Point mutations in a minibinder for a Mycolicibacter nuclear transport factor 2 family protein

A tryptophan on a β-strand is the most distinctive residue of the site studied on the target, a nuclear transport factor 2 family protein from Mycolicibacter. The strands also present valines, threonines and a tyrosine, while a helical segment contributes an isoleucine and two arginines. All structures and binding outcomes below were computed, and none was measured.

Target sequence: MRAALRNYAEAKNRHDVEAILTAYSPDGRYQDPGVRQPIIGRPQLRTFYTAFFESVPDYRGEFDGMAFGEDTVVVWGRMTGTTHTDLLGLPVRPGSRFEVPVTFVCTFRGGQLISDVGYFDTRILHRQVGRQNR

Starting binder sequence (82 residues): SNEDKKMAEQVEDLRKLAKSFFKNILAEIADMTEAQIREQFDIVRKVIRLMIPDKYKKERDGLLAEVDEMEAEVLAEKRKLQ

Folding the sequences together gives this model.
């Protein structure tokens, strides 16, 4: 579980979409509650991460800590980047930077990631990069 | 035992998670409602309940009480600003 988490986190910081998909089980899911519908399965995850890294080509996650359970790990820290296009439904001010606290709850089965639930305050993100008035 | 030592380490790590939320909420307190503050601490409690099994209920309940105290402190600070 520890090595699988590290590989997944490093793949995200390399923007390596295929390595990210390999970390997931074939029907694995990503969810950010209250933001969007869950993203389920490798084809949908490929579309999501490809679009995300195109919008935030300098995305980086820096983690301050983690806690390991039996099949679940929680990781927390902050995510940073510069937005260049609308961020998956959020109208943005191009060239705006963000630094947002984030918590991920990752569940593993057989060494593969079956669920990643991301918690972050969309209000903070929207304040930093969101288009308020046109 | 090894299991008990692992659980003690896990409890301490989850306390650090709770402190991270506490710090981040205080930084945003002027722009948060009391409902939004409670929702953030609910995330922390949800994670604690998920990660600490019933076998360690005493340790879990103790940590949950610490989170309740953090929430009460933040809510008191929020009310002073209103």

In the starting model, the binder's first helix placed Asp13 and Leu14 against target Ala67, Lys16 and Leu17 against target Trp76, Phe21 against target Thr103, and Asn24 against target Pro101. Binder Glu28 formed salt bridges with target Arg123 and Arg127. From the second helix, Ile43, Val47 and Met51 met target Tyr119, Val74 and Thr72, respectively. Each step applied script-selected mutations to the best design so far, called the reference, and the variant was ranked against it. All mutations were in the binder.

Step 1. Once Asp31→Pro/Leu50→Lys was introduced, the binder was predicted to bind the target far more tightly. In the binder's loop, Asp31 had formed a salt bridge with target Arg127, which proline only grazed. In the second helix, Lys50 rested against target Thr72 and Val105, which leucine had scarcely reached. Proline may have stiffened the loop, and lysine can pack through its long hydrocarbon stem, but their contributions were not separated here. Both mutations were carried into the new reference.

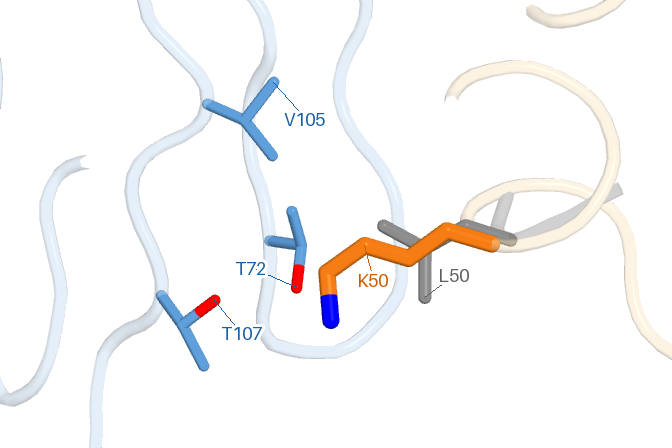
Leu50→Lys, with the old side chain in gray, the new one in orange, and target Thr72, Val105 and Thr107 in blue. Here and below, any dashes link polar atoms that lie close in one sampled model; a bond that most other predictions lack is treated as absent in the text.

Step 2. For Val47→Met/Lys50→Gln, the direction of predicted binding was steeply downward. Methionine kept valine's contact with target Val74 and extended to target Thr103, Val105 and Tyr119, whereas Gln50 largely withdrew from target Thr72 and Val105. Wider contact at position 47 thus brought no net benefit, possibly because the longer side chain crowded the second helix against the strands. Neither mutation was kept.

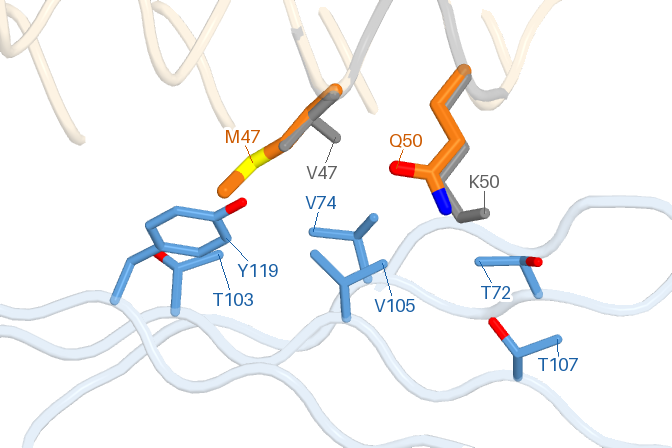
Val47→Met/Lys50→Gln with target Thr72, Val74, Thr103, Val105, Thr107 and Tyr119.

Step 3. With Met51→Arg, the modelled binder appeared to bind far less tightly. Met51, in the second helix, had lain against target Phe68 and Thr72. The variant could not be placed reliably on the target, so its contacts were unknown. A charged guanidinium group was probably a poor substitute for a flexible, nonpolar side chain beside an aromatic ring. The reference kept Met51.

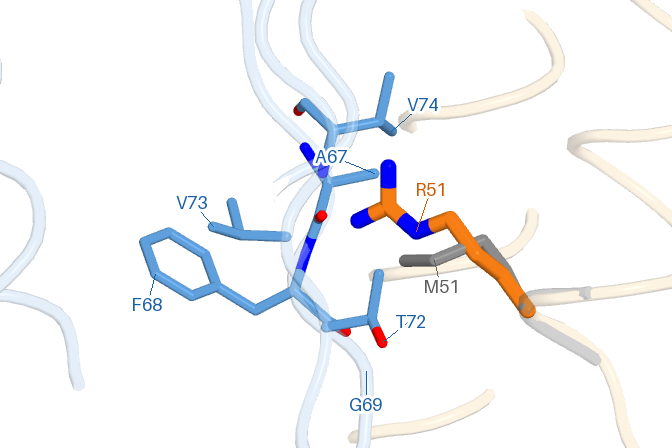
Met51→Arg, laid onto the reference pose, with target Ala67, Phe68, Gly69, Thr72, Val73 and Val74.

Step 4. Once Leu14→Lys/Gln36→Glu was in place, the binder was expected to bind far more loosely. Leu14 of the first helix had contacted target Ala67, and Gln36 of the second had contacted target Arg123, but the variant gave no dependable arrangement. Glutamate would ordinarily suit a neighbouring arginine, so the charge introduced beside nonpolar Ala67 seemed the likelier cause, although neither mutation was tested alone. Both were discarded.

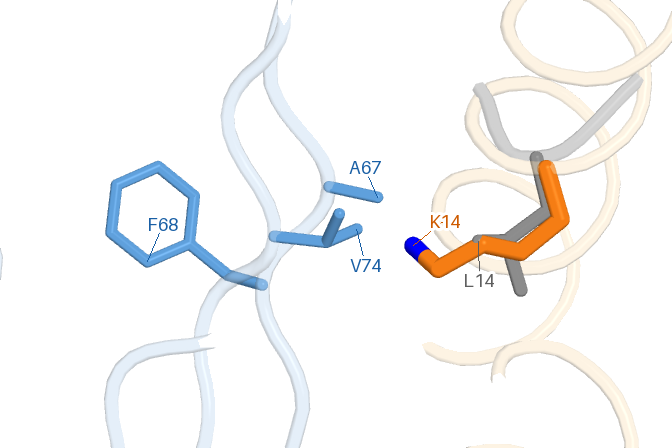
Leu14→Lys, laid onto the reference pose, with target Ala67, Phe68 and Val74.

Step 5. For Asp13→Asn/Ser20→Thr, predicted binding moved in neither direction. In the first helix, Asn13 stayed against target Ala67 and added a hydrogen bond to the backbone of target Met66, while Thr20 met target Trp76 more fully than serine had. Elsewhere, binder Gln10 gained a hydrogen bond to the backbone of target Phe68, and binder Lys16 lost its packing against the tryptophan. These changes may have offset one another, and the reference was unchanged.

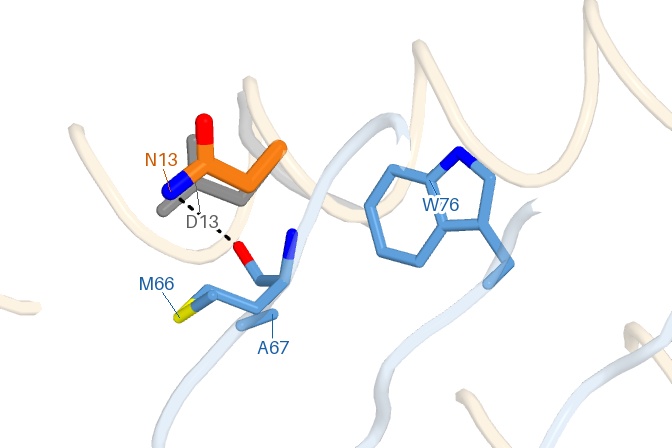
Asp13→Asn with target Met66, Ala67 and Trp76.

Step 6. With Leu14→Pro, the binder appeared in the prediction to bind far less tightly. The leucine that had covered target Ala67 was gone, and no trustworthy complex emerged. Proline lacks the backbone amide hydrogen needed within a helix, so it may have distorted the first helix as well as removing a nonpolar contact. Leu14 was retained.

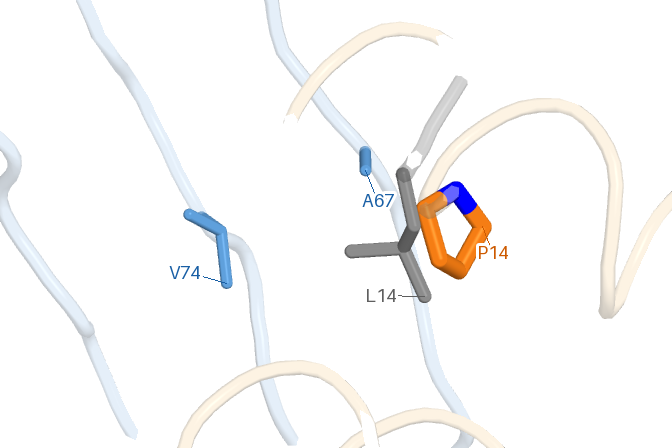
Leu14→Pro beside target Ala67 and Val74.

Step 7. Once Asp13→Ser/Lys16→Trp was introduced, the binder was predicted to bind more loosely. Serine preserved the contact with target Ala67, and binder Gln10 again gained a hydrogen bond to the backbone of target Phe68. However, Trp16 only brushed target Trp76, where lysine had packed. The rigid indole may have fitted less readily than a flexible chain, or serine may have destabilized the first helix. The pair was not carried forward.

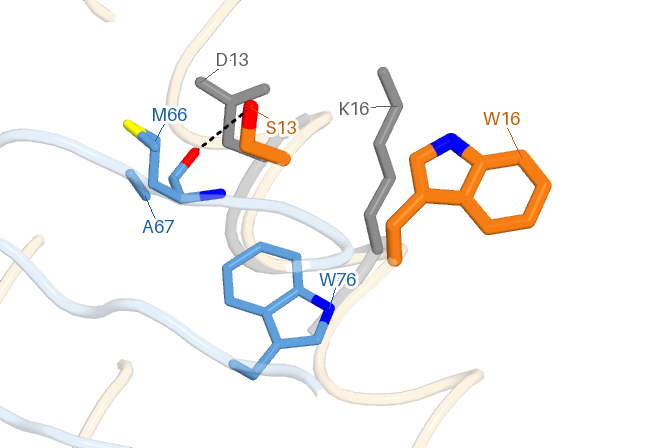
Asp13→Ser/Lys16→Trp with target Met66, Ala67 and Trp76.

Step 8. For Leu17→Tyr, the direction of predicted binding was upward. From the first helix, leucine had contacted target Val74 and Trp76. Tyrosine lay against target Trp76 and Thr103 and formed a hydrogen bond with the threonine. An aromatic ring tipped with a hydroxyl plausibly suited this partly polar patch, even though binder Phe21 lost its packing against target Thr103 and binder Lys50 against target Thr72. This variant became the reference.

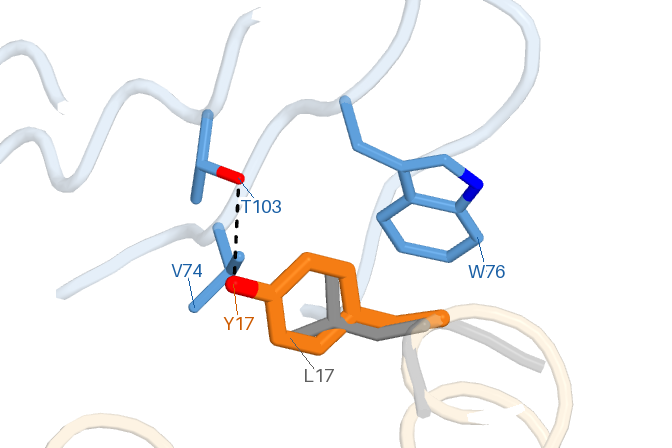
Leu17→Tyr with target Val74, Trp76 and Thr103.

Step 9. With Phe21→Gln/Pro31→Asp, the modelled binder appeared to bind about as tightly as before. Pro31, which by now rested against target Arg127, gave way to the original aspartate and its salt bridge. Gln21 skimmed target Trp76 and Thr103, where phenylalanine had skimmed only the threonine, and binder Tyr17 lost its hydrogen bond to that residue. The restored salt bridge may have balanced this loss, or both may have mattered little. The reference stood.

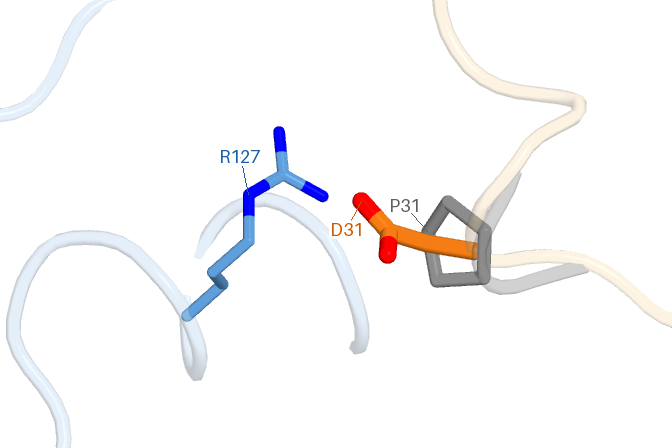
Pro31→Asp beside target Arg127.

Step 10. Once Glu28→Leu was made, the binder was expected to bind far more loosely. At this position in the first helix, both side chains packed against target Ile124, but only glutamate formed a salt bridge with target Arg127. Since the nonpolar contact survived, the missing charge pair was the most likely explanation. Glu28 was kept.

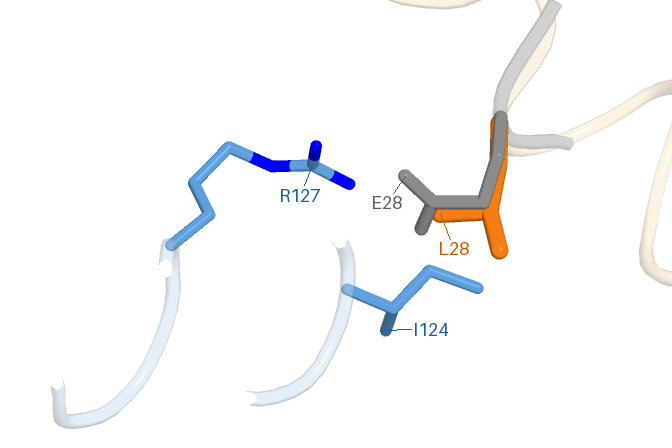
Glu28→Leu with target Ile124 and Arg127.

Step 11. For Lys16→Ile, predicted binding stayed level. In the current reference, Lys16 made only marginal contact with target Trp76, and isoleucine settled more fully against the ring. Although a nonpolar side chain suits an indole, extra packing from this part of the first helix seemed to add little. The mutation was not retained.

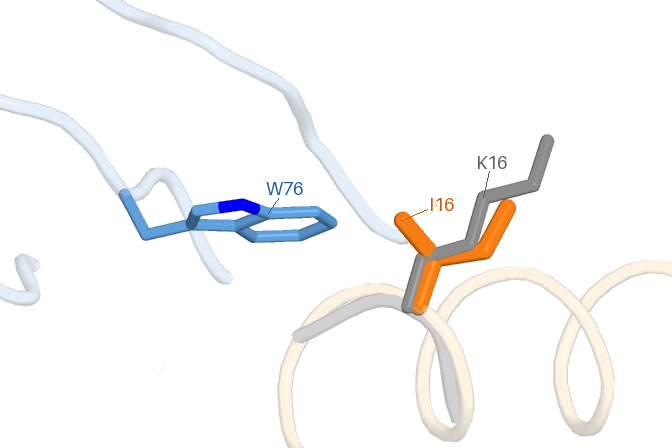
Lys16→Ile beside target Trp76.

Step 12. With Phe21→Tyr, the binder appeared in the model to bind about as tightly as the reference. Either ring reached only lightly from the first helix to target Thr103, which suggested that the added hydroxyl had little to engage. Binder Gln40 gained a contact with target Asp121 without evident benefit, and Phe21 remained.

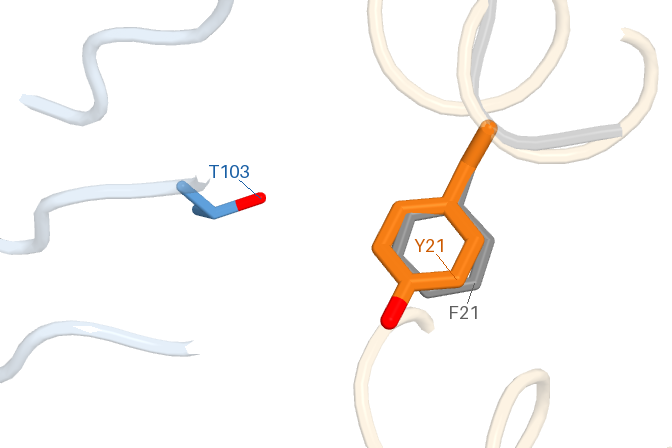
Phe21→Tyr beside target Thr103.

Step 13. Once Lys50→Leu restored the starting residue, the binder was predicted to bind much as before. Lysine's packing against target Val105 was replaced by glancing contact with target Thr72 and Val105. Lysine therefore seemed dispensable in this background, which cautioned against crediting it alone for step 1. It nevertheless stayed in the reference.

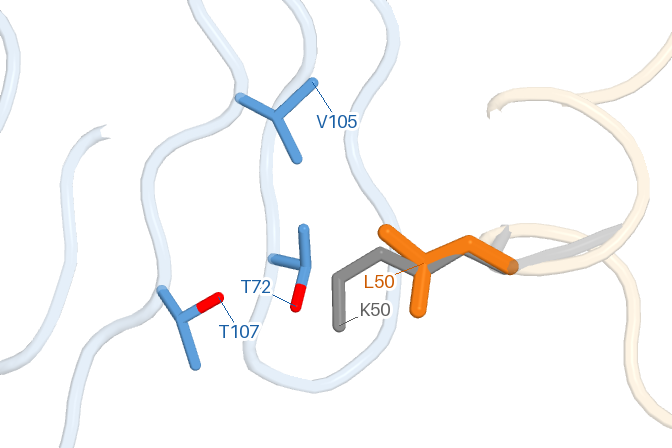
Lys50→Leu with target Thr72, Val105 and Thr107.

Step 14. For Gln10→His, computed binding showed no clear shift. Glutamine, in the first helix, had lain against target Phe68. Histidine kept that contact, reached target Ala67 and formed a hydrogen bond to the Phe68 backbone. The new bond may merely have replaced one with water, as often happens at the edge of an interface. Gln10 was kept.

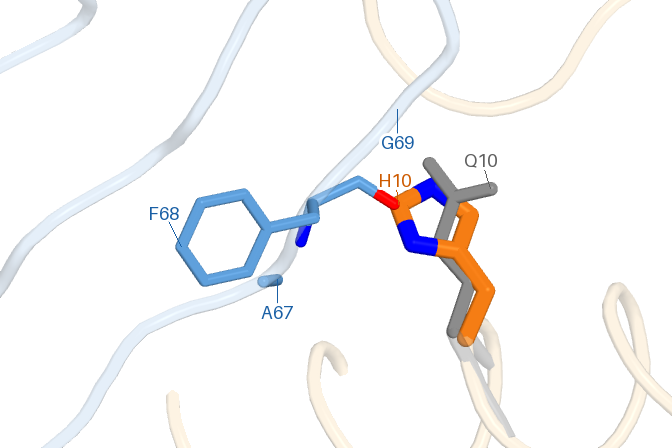
Gln10→His with target Ala67, Phe68 and Gly69.

Step 15. With Val47→Ala, the modelled binder appeared to bind far less tightly. Alanine hardly reached target Val74, against which valine had packed. Binder Lys50 and Met51 gained contacts with target Thr72 and Gly69, respectively, while binder Pro31 lost its packing against target Arg127. The shorter side chain probably left a gap in the nonpolar interface and may have let the second helix shift. Val47 was retained.

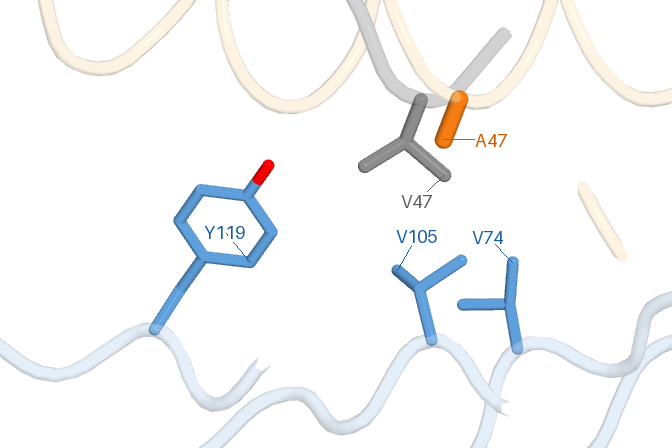
Val47→Ala with target Val74, Val105 and Tyr119.

Step 16. Once Val47→Ile/Lys50→Leu was introduced, the binder was expected to bind about as before. Isoleucine maintained contact with target Val74 and added target Val105 and Tyr119, while Leu50 again only grazed target Thr72 and Val105. Because Lys50→Leu had been neutral alone, isoleucine seemed to be tolerated too, perhaps because it shares the β-branched shape that valine has and alanine and methionine lack. The reference did not change.

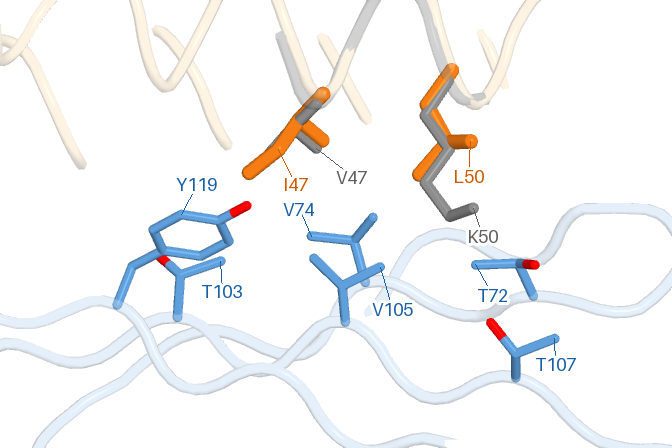
Val47→Ile/Lys50→Leu with target Thr72, Val74, Thr103, Val105, Thr107 and Tyr119.

Step 17. For Met32→Asp, the direction of predicted binding was downward. Methionine, in the binder's loop, had made only slight contact with target Arg123. Aspartate formed a salt bridge with that arginine but also brought its negative charge close to target Asp121, which binder Gln40 now contacted. Repulsion between the carboxylates may have outweighed the new attraction. The mutation was discarded.

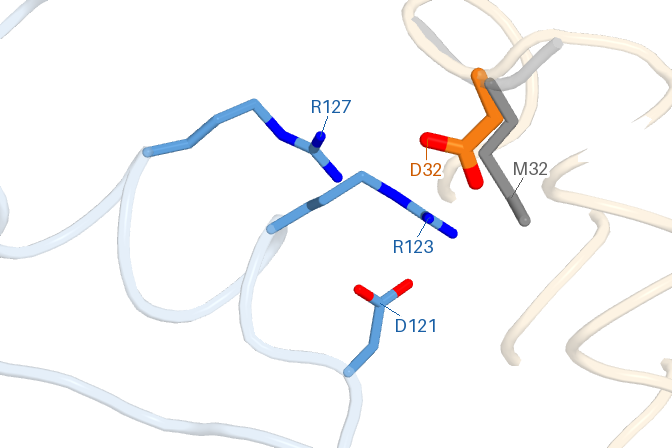
Met32→Asp with target Asp121, Arg123 and Arg127.

Step 18. With Leu14→Ile/Phe21→Val, the binder appeared in the prediction to bind less tightly. Ile14 retained little of leucine's packing against target Ala67, and Val21 made no persistent target contact where phenylalanine had brushed Thr103. Reduced packing could have been responsible, as could placing two β-branched residues of lower helical propensity in the first helix. Neither mutation was isolated, and neither was kept.

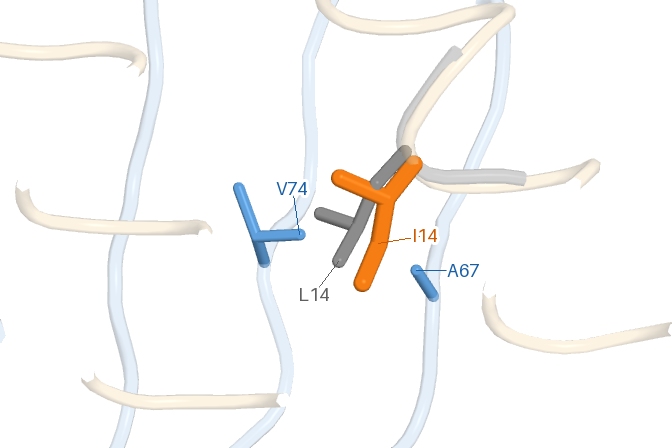
Leu14→Ile beside target Ala67 and Val74.

Step 19. Once Ile43→Arg was made, the binder was predicted to bind far more loosely. Both side chains reached from the second helix to pack against target Tyr119, so the contacts did not explain the result. One possibility was the cost of partly burying a charge where a compact nonpolar group had been. Ile43 was retained.

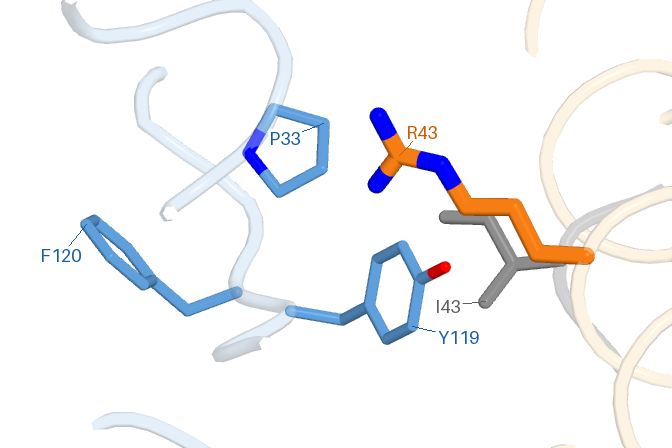
Ile43→Arg with target Pro33, Tyr119 and Phe120.

The best design overall was the reference established in step 8, which carried Leu17→Tyr/Asp31→Pro/Leu50→Lys. It ranked far above the start in predicted binding, and its interface was modelled with confidence.

Final binder sequence: SNEDKKMAEQVEDLRKYAKSFFKNILAEIAPMTEAQIREQFDIVRKVIRKMIPDKYKKERDGLLAEVDEMEAEVLAEKRKLQ

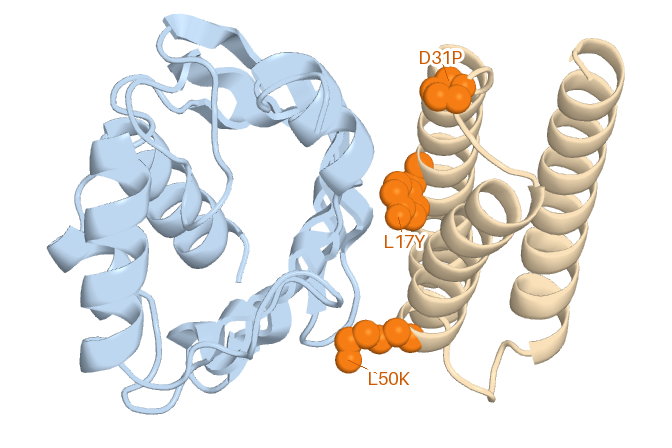
The whole final complex, with the target in pale blue, the binder in pale orange, and side chains that differ from the start as orange spheres.

Taken together, the predictions favored a mainly nonpolar binder face against the target's strands: Leu14 on target Ala67, Ile43 on target Tyr119, valine or isoleucine at position 47 on target Val74, and Met51 on target Thr72 and Val74. They also favored polar groups with specific partners, namely Tyr17, lying against target Trp76 and hydrogen-bonded to target Thr103, and an acidic Glu28 paired with target Arg127. Binder Pro31 and Lys50 were favored when introduced together, although later variants lacking one or the other ranked about the same. Binder positions 10, 13, 16, 20 and 21 accepted some substitutions, but added contacts there brought no predicted gain.

The predictions disfavored arginine at binder position 43 or 51, proline at 14, alanine at 47, loss of the charge at 28, and an aspartate at 32 near target Asp121. Lysine or isoleucine at 14, tryptophan at 16 and methionine at 47 also warranted caution, although each was tested only alongside another mutation.